# Substitutions in a minibinder against a Colwellia AMP-binding protein

The target was an AMP-binding protein from Colwellia sp., possibly just one domain of it: MASESKKSISENQFFRTGDVGIKLVDGCIKIVDRLKDMIIVSGFNVYPNEIEEVLTNHPNVIEAAVIGETDDKTGERVCAYITVKGAESDVNIMSYCREHLTAYKVPKRVVFVKELPKSTVGKILRRELRAQVDN

The starting design was a 92-residue minibinder: GESELEKLRKYAEKNHLDFSEEELEQLLEAAEAYLRGDREDFKKKLEKLASTFLKHRSKKYGLPISEEDAKEYFQNAVDNLKEFIEDFLRAQ

Structure prediction before any mutation:
Amino acid sequence: MASESKKSISENQFFRTGDVGIKLVDGCIKIVDRLKDMIIVSGFNVYPNEIEEVLTNHPNVIEAAVIGETDDKTGERVCAYITVKGAESDVNIMSYCREHLTAYKVPKRVVFVKELPKSTVGKILRRELRAQVDN
Amino acid sequence: GESELEKLRKYAEKNHLDFSEEELEQLLEAAEAYLRGDREDFKKKLEKLASTFLKHRSKKYGLPISEEDAKEYFQNAVDNLKEFIEDFLRAQ
């Protein structure tokens, strides 16, 4: 298994930029998310960017960062860290996600935070978020 | 027209799922069993599909769970594939 996986990965290696390419029917390639940030839920690919876009469309959500966390039953599960404008519940956020996302993509855990780590140009940094929550 | 297999491939791509040709054929077989209302054949075909799917995914990404949790991992994949098929058919 491991040697076959390494062989497949080397033949299909994504560049160190972390970009993931998806070829569309019309021949255009759309970058969805970085391979290193991809979450695998019982074998299914989940791309944090897709979930974050749904979350930020919620009227009370200001910012969202989605990362995977280890799960005994699915390998990984989706976890969302969000900042909100006022009072909000994780149940309402998850319900909103269920209306817009296939079930395996819906966050299994929603964490409300005061702020999210950002680059100097305002890009949310999932790597720094992951380091902060691992403390 | 566009074949059922091609419609399925496009739907999978829309959801960022890269199924092999074997998996697409098995998805279609399961979808056909579903449409016939043959619950036992659908279950059989769905479990065969999940086995193929997880074999290919574990080769590509590794198997991230313990042997103790493998049964539930498999069942979760079955459930996800079932929902994918149902959603695909609903979209047609």
């Amino acid at each position: 298994m491991a040697s076959e996986s390494k062989k497949s990965i080397s033949e299909n290696q994504f560049f160190r930029t972390g970009d993931v390419g998806i070829k569309l029917v019309d021949g255009c390639i759309k970058i969805v998310d970085r391979l290193k940030d991809m979450i695998i839920v019982s074998g299914f690919n989940v791309y944090p960017n897709e979930i974050e876009e749904v979350l930020t469309n919620h009227p009370n959500v200001i910012e969202a960062a989605v990362i995977g966390e280890t799960d005994d039953k699915t390998g990984e599960r989706v976890c969302a860290y969000i900042t909100v404008k006022g009072a909000e519940s994780d149940v309402n956020i998850m319900s909103y996600c269920r209306e817009h996302l296939t079930a395996y993509k819906v966050p299994k855990r929603v964490v409300f935070v005061k702020e999210l780590p950002k680059s100097t140009v305002g890009k949310i940094l999932r790597r720094e978020l992951r380091a902060q929550v691992d403390n | 027209g566009e074949s059922e297999l091609e419609k399925l491939r496009k739907y999978a791509e829309k959801n960022h799922l890269d199924f092999s040709e074997e998996e697409l054929e098995q998805l279609l077989e399961a979808a056909e069993a579903y449409l016939r209302g043959d619950r036992e054949d659908f279950k059989k075909k769905l479990e065969k599909l999940a086995s193929t799917f997880l074999k290919h995914r574990s080769k590509k990404y590794g198997l991230p769970i313990s042997e103790e949790d493998a049964k539930e991992y498999f069942q979760n994949a079955v459930d996800n594939l079932k929902e994918f098929i149902e959603d695909f058919l609903r979209a047609q």

The site centred on target residues I40 to N45, two short stretches of strand joined by a loop at S42 and G43. Around them lay the target's M38, Y47, D72 to G75 and T102 to K105. The binder approached mainly with helices 3 and 4, helped by the loop carrying H16 and L17.

All structures and binding effects described here were predicted by computation, not measured. Each variant was built on the best design so far, called the reference, and compared with it.

## 1. H16R

With H16R, predicted binding went up. Binder H16 had rested against target I22, V32 and Y47, whereas the arginine kept only Y47, in a shifted pose. A guanidinium group can pair well with an aromatic ring, which may have helped, though the shorter contact list alone does not explain the gain. This variant became the reference.

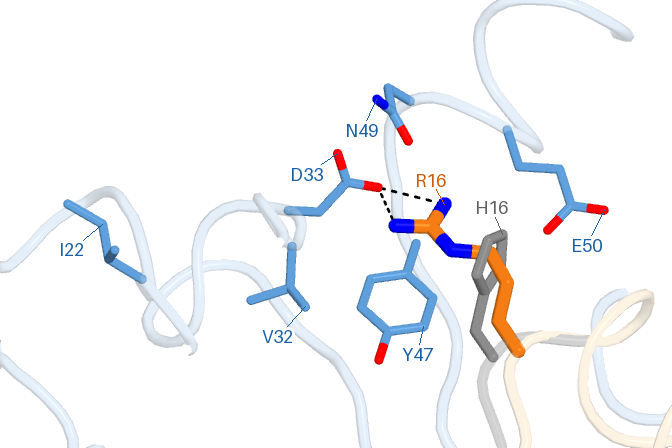
H16R near target I22, V32 and Y47, with the old side chain gray, the new one orange and target residues blue. The close-ups each come from a single predicted structure, whose polar contacts are dashed; the text goes by what most predictions agree on, which may be fewer bonds.

## 2. F53H

The prediction placed F53H about level with the reference. In helix 3, binder F53 had lain against target G43 and F44. Histidine kept the F44 contact and hydrogen-bonded to the G43 backbone as the pose shifted, so a polar bond seems to have roughly paid for the lost hydrophobic surface. The reference was unchanged.

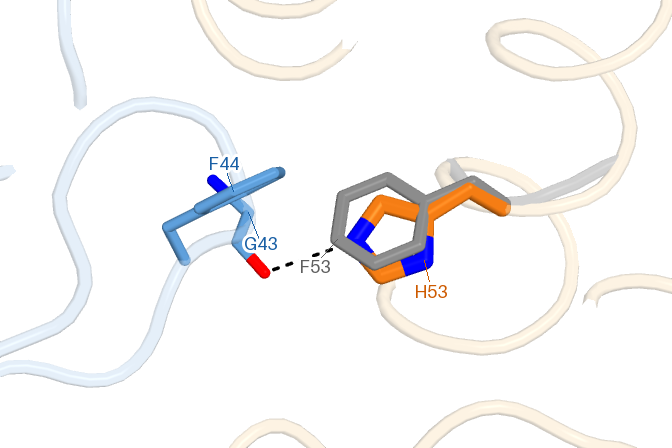
F53H beside target G43 and F44, with the old binder laid onto the new pose.

## 3. L54Q+E72D+Y73T

The predicted affinity of L54Q+E72D+Y73T came out far behind the reference. Binder L54 had only grazed target S42 and G43, but E72 had formed a salt bridge with target K73, and Y73 had covered target S42 and T74 while hydrogen-bonding to the G43 backbone. The variant could not be placed reliably and was dropped. Shortening two neighbouring helix 4 contacts is a plausible cause, although no substitution was isolated.

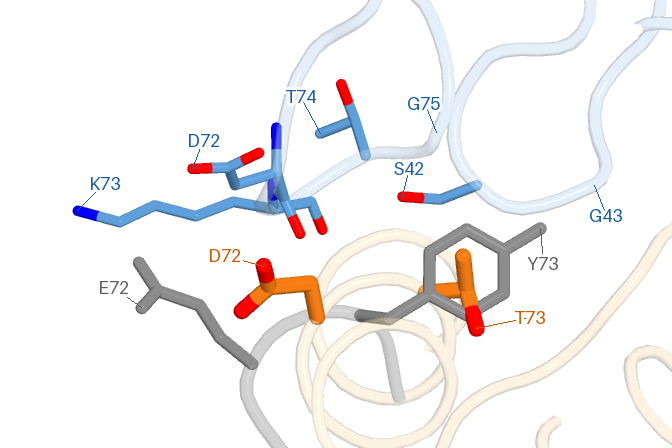
Y73T and E72D near target S42, G43, K73 and T74, with the variant laid onto the earlier pose.

## 4. L17Y+K59R+N80D

For L17Y+K59R+N80D, the computed result was a large loss, and the variant was discarded. The binder adopted a different pose, in which Y17 hydrogen-bonded to target N45 but lacked the leucine's contact with F44. Binder N80 had bonded to the target V41 backbone and touched F44 and Y104; aspartate only brushed N45. Position 59 made no lasting contact either way. Putting a charge in place of the amide may have hurt, but so may the bulkier loop residue.

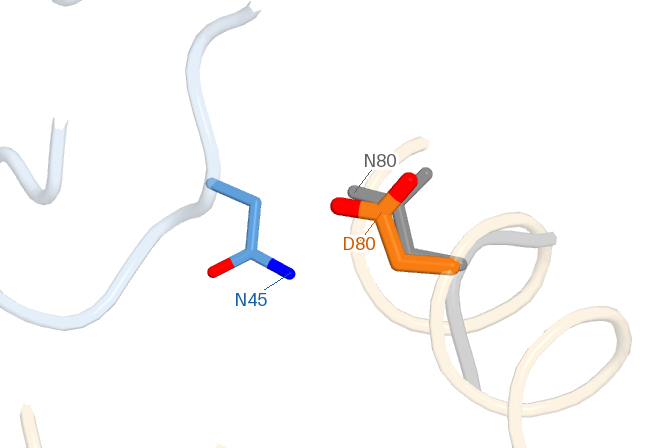
N80D near target N45, with the old binder laid onto the new pose.

## 5. F84I

The F84I variant was expected to bind about as well as the reference. In helix 4, isoleucine sat more firmly against target F44 than the phenylalanine had, and binder E83 gained a salt bridge with target R98. The shifted pose, however, separated binder L17 from target F44 and binder N76 from target T74. These changes apparently cancelled, and F84 was kept.

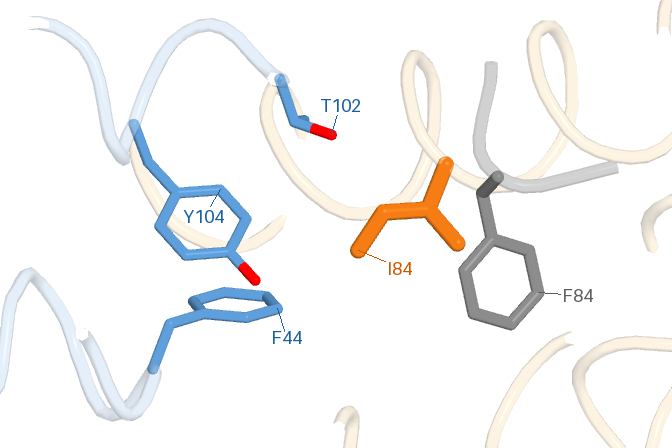
F84I with target F44, T102 and Y104.

## 6. D87Y

With D87Y, predicted binding dropped sharply. Binder D87, late in helix 4, had made only slight contact with target T102, yet the tyrosine variant yielded no dependable pose and was set aside. The ring may have been too large here, or the charge may have mattered; so light a contact does not explain so large a loss.

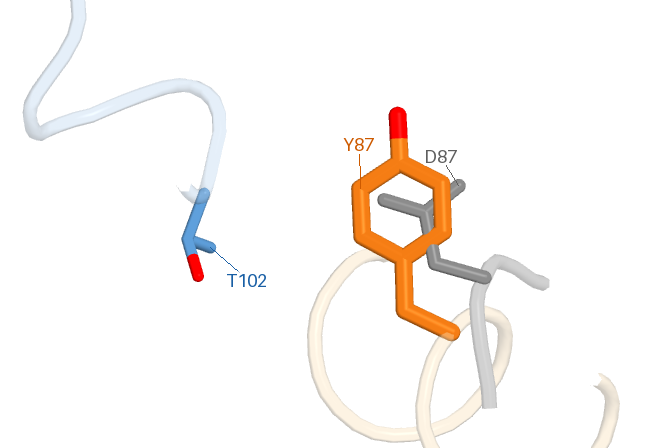
D87Y beside target T102.

## 7. F19D+D69I+E72Q

The prediction put F19D+D69I+E72Q far below the reference, which stayed in place. Binder F19 had skimmed target F44, D69 had sat close to the like-charged target D72, and E72 had paired with target K73. No trustworthy pose emerged. Replacing a possibly structural aromatic residue with a charge could have disturbed the binder itself, but the three effects could not be separated.

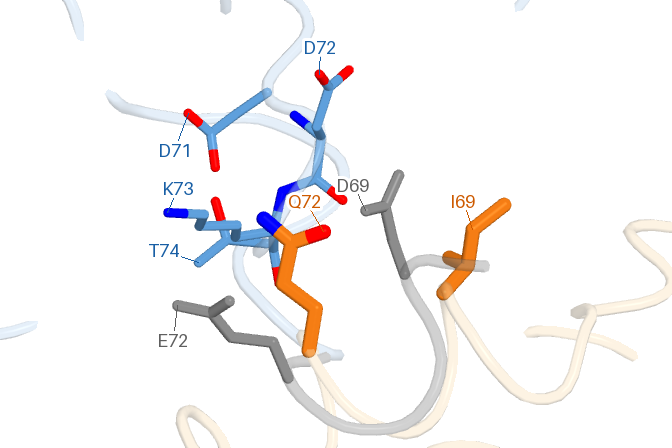
E72Q and D69I near target D72 and K73, with the variant laid onto the earlier pose.

## 8. F53H+R57Q+D69N

In predicted affinity, F53H+R57Q+D69N came out ahead. Binder H53 again bonded to the target G43 backbone and touched F44. Q57 kept the arginine's hydrogen bonds to target G43 and N45 with a shorter, neutral side chain. N69 replaced the like-charge encounter with target D72 by a hydrogen bond to its backbone, and the shifted pose brought binder L63 onto target I40.

Relief of repulsion is an attractive explanation, but only F53H had been tried alone, to little effect, so the gain belongs to the combination. All three substitutions entered the reference.

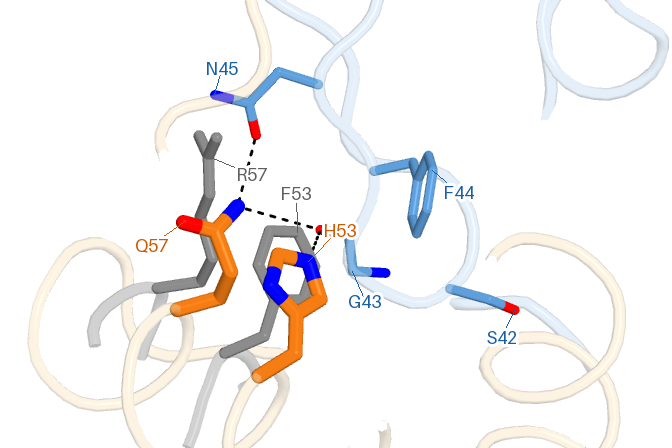
F53H and R57Q beside target S42, G43, F44 and N45.

## 9. Y73I

For Y73I, the modelled result was a loss relative to the reference. Isoleucine still touched target S42 and T74 but could not supply the tyrosine's hydrogen bond to the G43 backbone. The binder's E72 salt bridge, N76 contact with target T74 and N80 bond to target V41 also disappeared. New hydrogen bonds to target K105, N49 and S42 did not compensate. Y73 was retained, its reach and hydroxyl both probably useful.

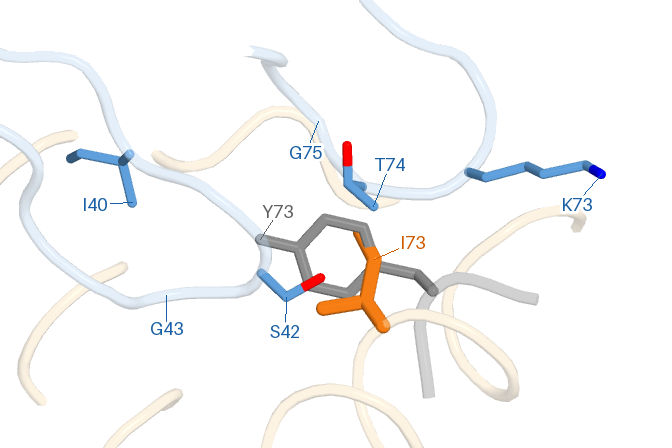
Y73I among target S42, G43, K73 and T74.

## 10. L81A

The L81A variant was predicted to bind better. In helix 4, leucine had pressed against target F44, which alanine scarcely reached. As the pose shifted, binder L17 gained contact with target N45, the backbone of binder Y73 bonded to target S42, and binder E83 bonded to the target Y104 backbone. Removing bulk apparently let the helix settle more favourably. This variant became the reference.

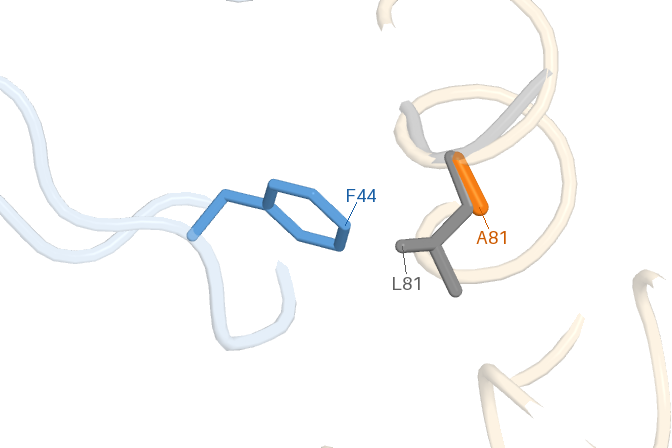
L81A beside target F44, with the old binder laid onto the new pose.

## 11. R16G+S58N+N76G

With R16G+S58N+N76G, predicted binding stayed roughly put. Binder G16 exchanged side-chain contact with target Y47 for a backbone hydrogen bond. N58 lost the serine's faint contact with target F14, and G76 gave up target T74, merely brushing S42. The shift also cost binder Y73 its backbone bonds to target S42 and K73, and binder A77 its contact with S42. The contacts do not explain why so many losses were tolerated. The reference stood.

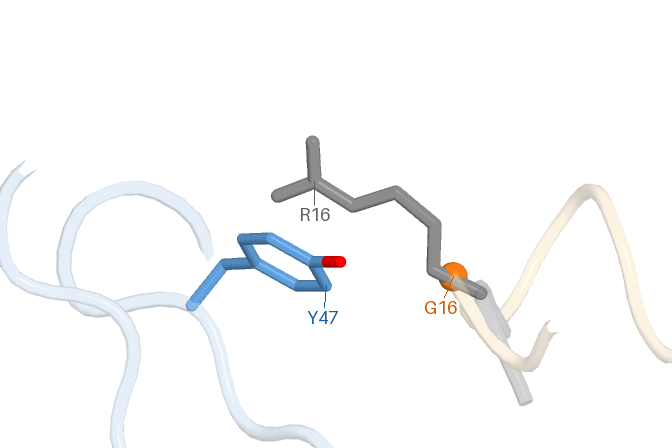
R16G beside target Y47.

## 12. R16Y+Y61T+E72V

Modelling placed R16Y+Y61T+E72V far below the reference. Binder R16 had touched target Y47, Y61 had spanned target R34, M38 and I40, and E72 had paired with target K73. The variant had no credible pose and was not kept. Threonine would be too short to cover the Y61 patch, and both it and valine are poor helix formers, but neither can be singled out.

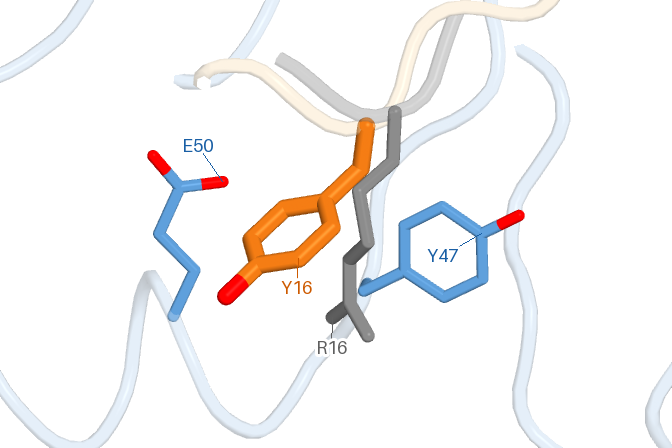
R16Y near target Y47 and E50, with the variant laid onto the earlier pose.

## 13. E72R

The computed affinity of E72R came out behind the reference. Arginine still lay along target K73, but the salt bridge gave way to a pairing of positive side chains. The pose shifted, and binder E83 lost its bond to the target Y104 backbone. Charge repulsion is a reasonable inference, and glutamate was kept.

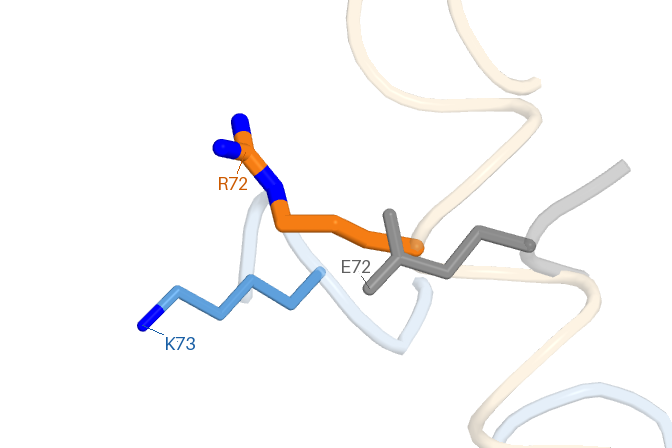
E72R beside target K73.

## 14. E72W

For E72W, the predicted result was approximate parity, leaving the reference unchanged. Tryptophan also gave up the salt bridge but lay against target K73, where an indole can suit both the lysine's chain and its charge. In the shifted pose, binder F19 met target F44, Q57 added contact with target G43, and L63 moved from target I40 to F15. The salt bridge thus appeared replaceable.

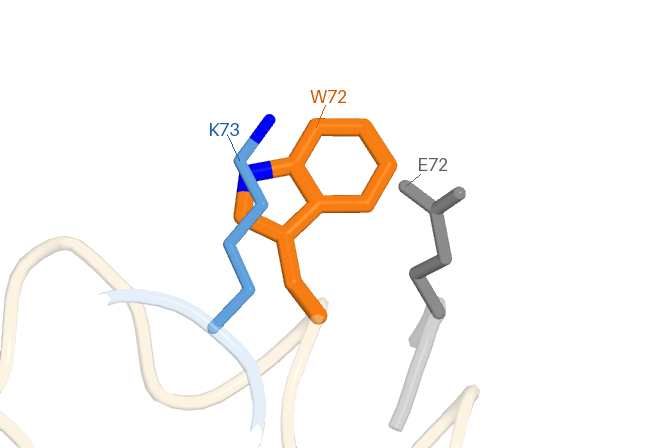
E72W beside target K73.

## 15. Y61F

The Y61F variant was expected to bind worse. Without the hydroxyl, this helix 3 ring kept target M38 and I40 but lost R34. The shift also removed the binder's L17 contact with target N45, L63 contact with target I40 and Y73 backbone bond to target K73. Target R98 gained a salt bridge with binder D87 but also came near the like-charged binder R90. The hydroxyl may have helped position the ring at the patch's polar edge, and Y61 stayed.

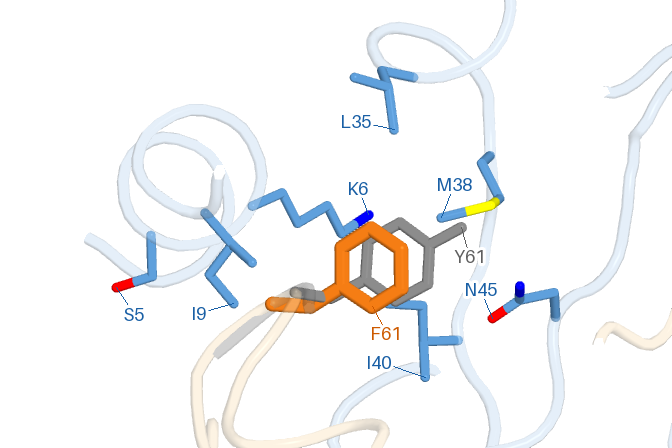
Y61F near target L35, M38 and I40, with the old binder laid onto the new pose.

## 16. R16E

With R16E, predicted binding went down. Glutamate preserved the contact with target Y47 but brought negative charge close to target E50, and the shifted pose lost the bond from binder E83 to the target Y104 backbone. Since glycine had been tolerated here in combination, avoiding an acid may matter more than having arginine specifically. R16 was retained.

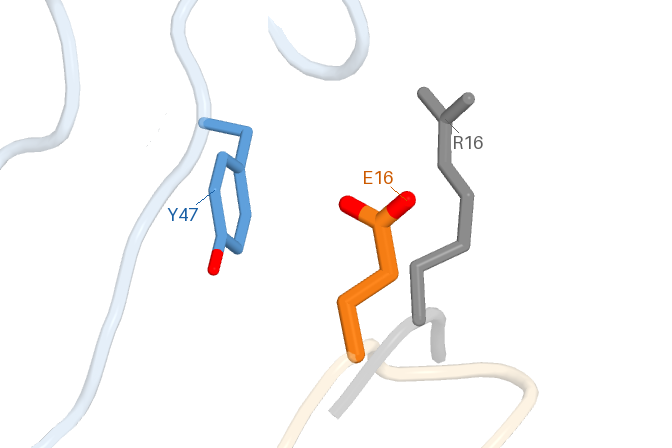
R16E beside target Y47.

## 17. N80L

The prediction set N80L below the reference. Leucine touched target V41, F44 and Y104 but could not make the asparagine's hydrogen bond to the V41 backbone. The shift cost binder Y73 its two backbone bonds and binder E83 its contact with target A103, despite new contacts from binder N15, L17 and N76. Together with the aspartate in variant 4, this suggested that the position suited a neutral hydrogen-bonding group. N80 was kept.

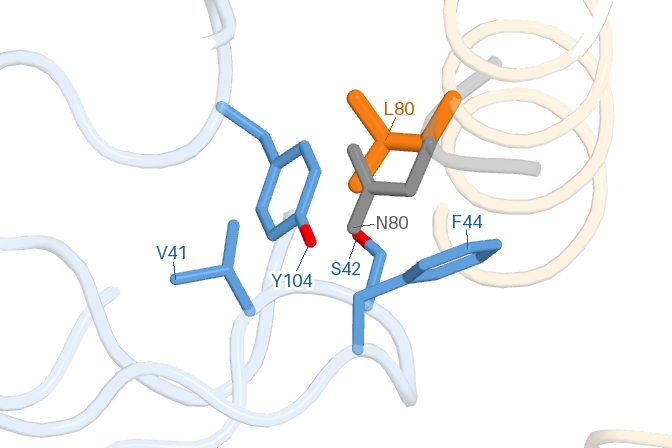
N80L among target V41, S42, F44 and Y104.

## 18. F19W

The modelled affinity of F19W came out behind the reference. Tryptophan made firmer contact with target F44 than phenylalanine had, but neighbouring binder L17 lost both F44 and N45. Binder L63 reached target G43, while binder Y73 lost its backbone bond to target K73. The larger ring seems to have displaced useful loop contacts, and it was not adopted.

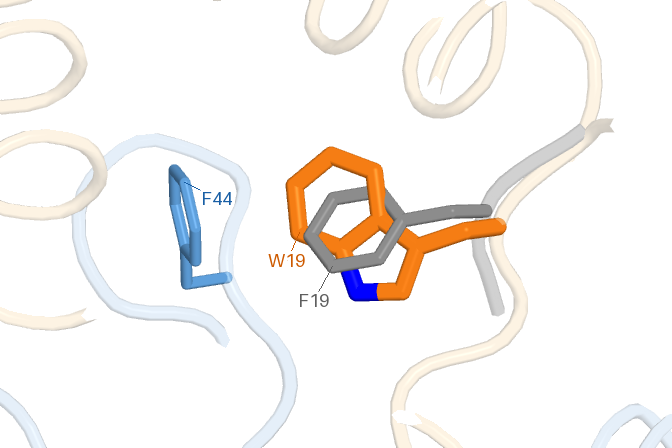
F19W beside target F44, with the old binder laid onto the new pose.

## The final design and what the target wants

The best design was variant 10, carrying H16R+F53H+R57Q+D69N+L81A. It had a confidently modelled interface and was predicted to bind far better than the start.

Final sequence: GESELEKLRKYAEKNRLDFSEEELEQLLEAAEAYLRGDREDFKKKLEKLASTHLKHQSKKYGLPISEENAKEYFQNAVDNAKEFIEDFLRAQ

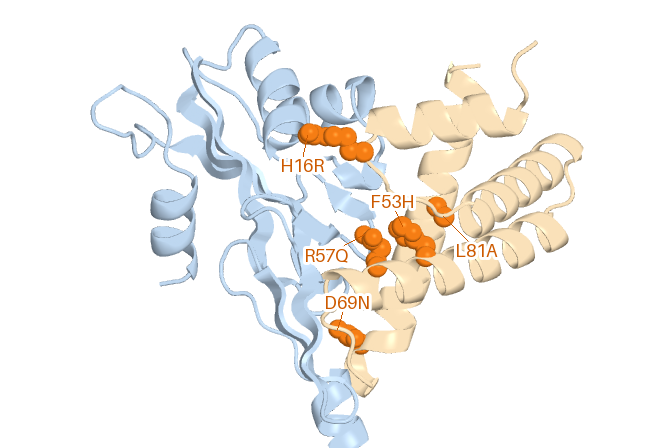
The final complex, with the target pale blue, the binder pale orange and side chains that differ from the start as orange spheres.

The predictions favour hydrogen bonds to the target's V41 to N45 segment. Binder H53, Q57 and Y73 converged on the G43 backbone, Q57 also reached N45, and N80 bonded to the V41 backbone. Position 53 accepted phenylalanine too, but purely hydrophobic replacements at 73 and 80 fared worse. Binder Y61 covered target R34, M38 and I40, with its hydroxyl preferred.

Around target F44, the predictions favour fit over bulk: leucine at binder position 17, phenylalanine rather than tryptophan at 19, and alanine at 81. At the edges, they favour arginine at binder 16 near target Y47 and E50, glutamate or tryptophan at 72 against target K73, and, on evidence from a combination only, neutral asparagine at 69 facing target D72. Binder E83 and D87 completed the interface along target T102 to Y104. The choices to avoid are an acid at 16, arginine at 72, tyrosine at 87, and added hydrophobic contact that comes at the expense of these hydrogen bonds.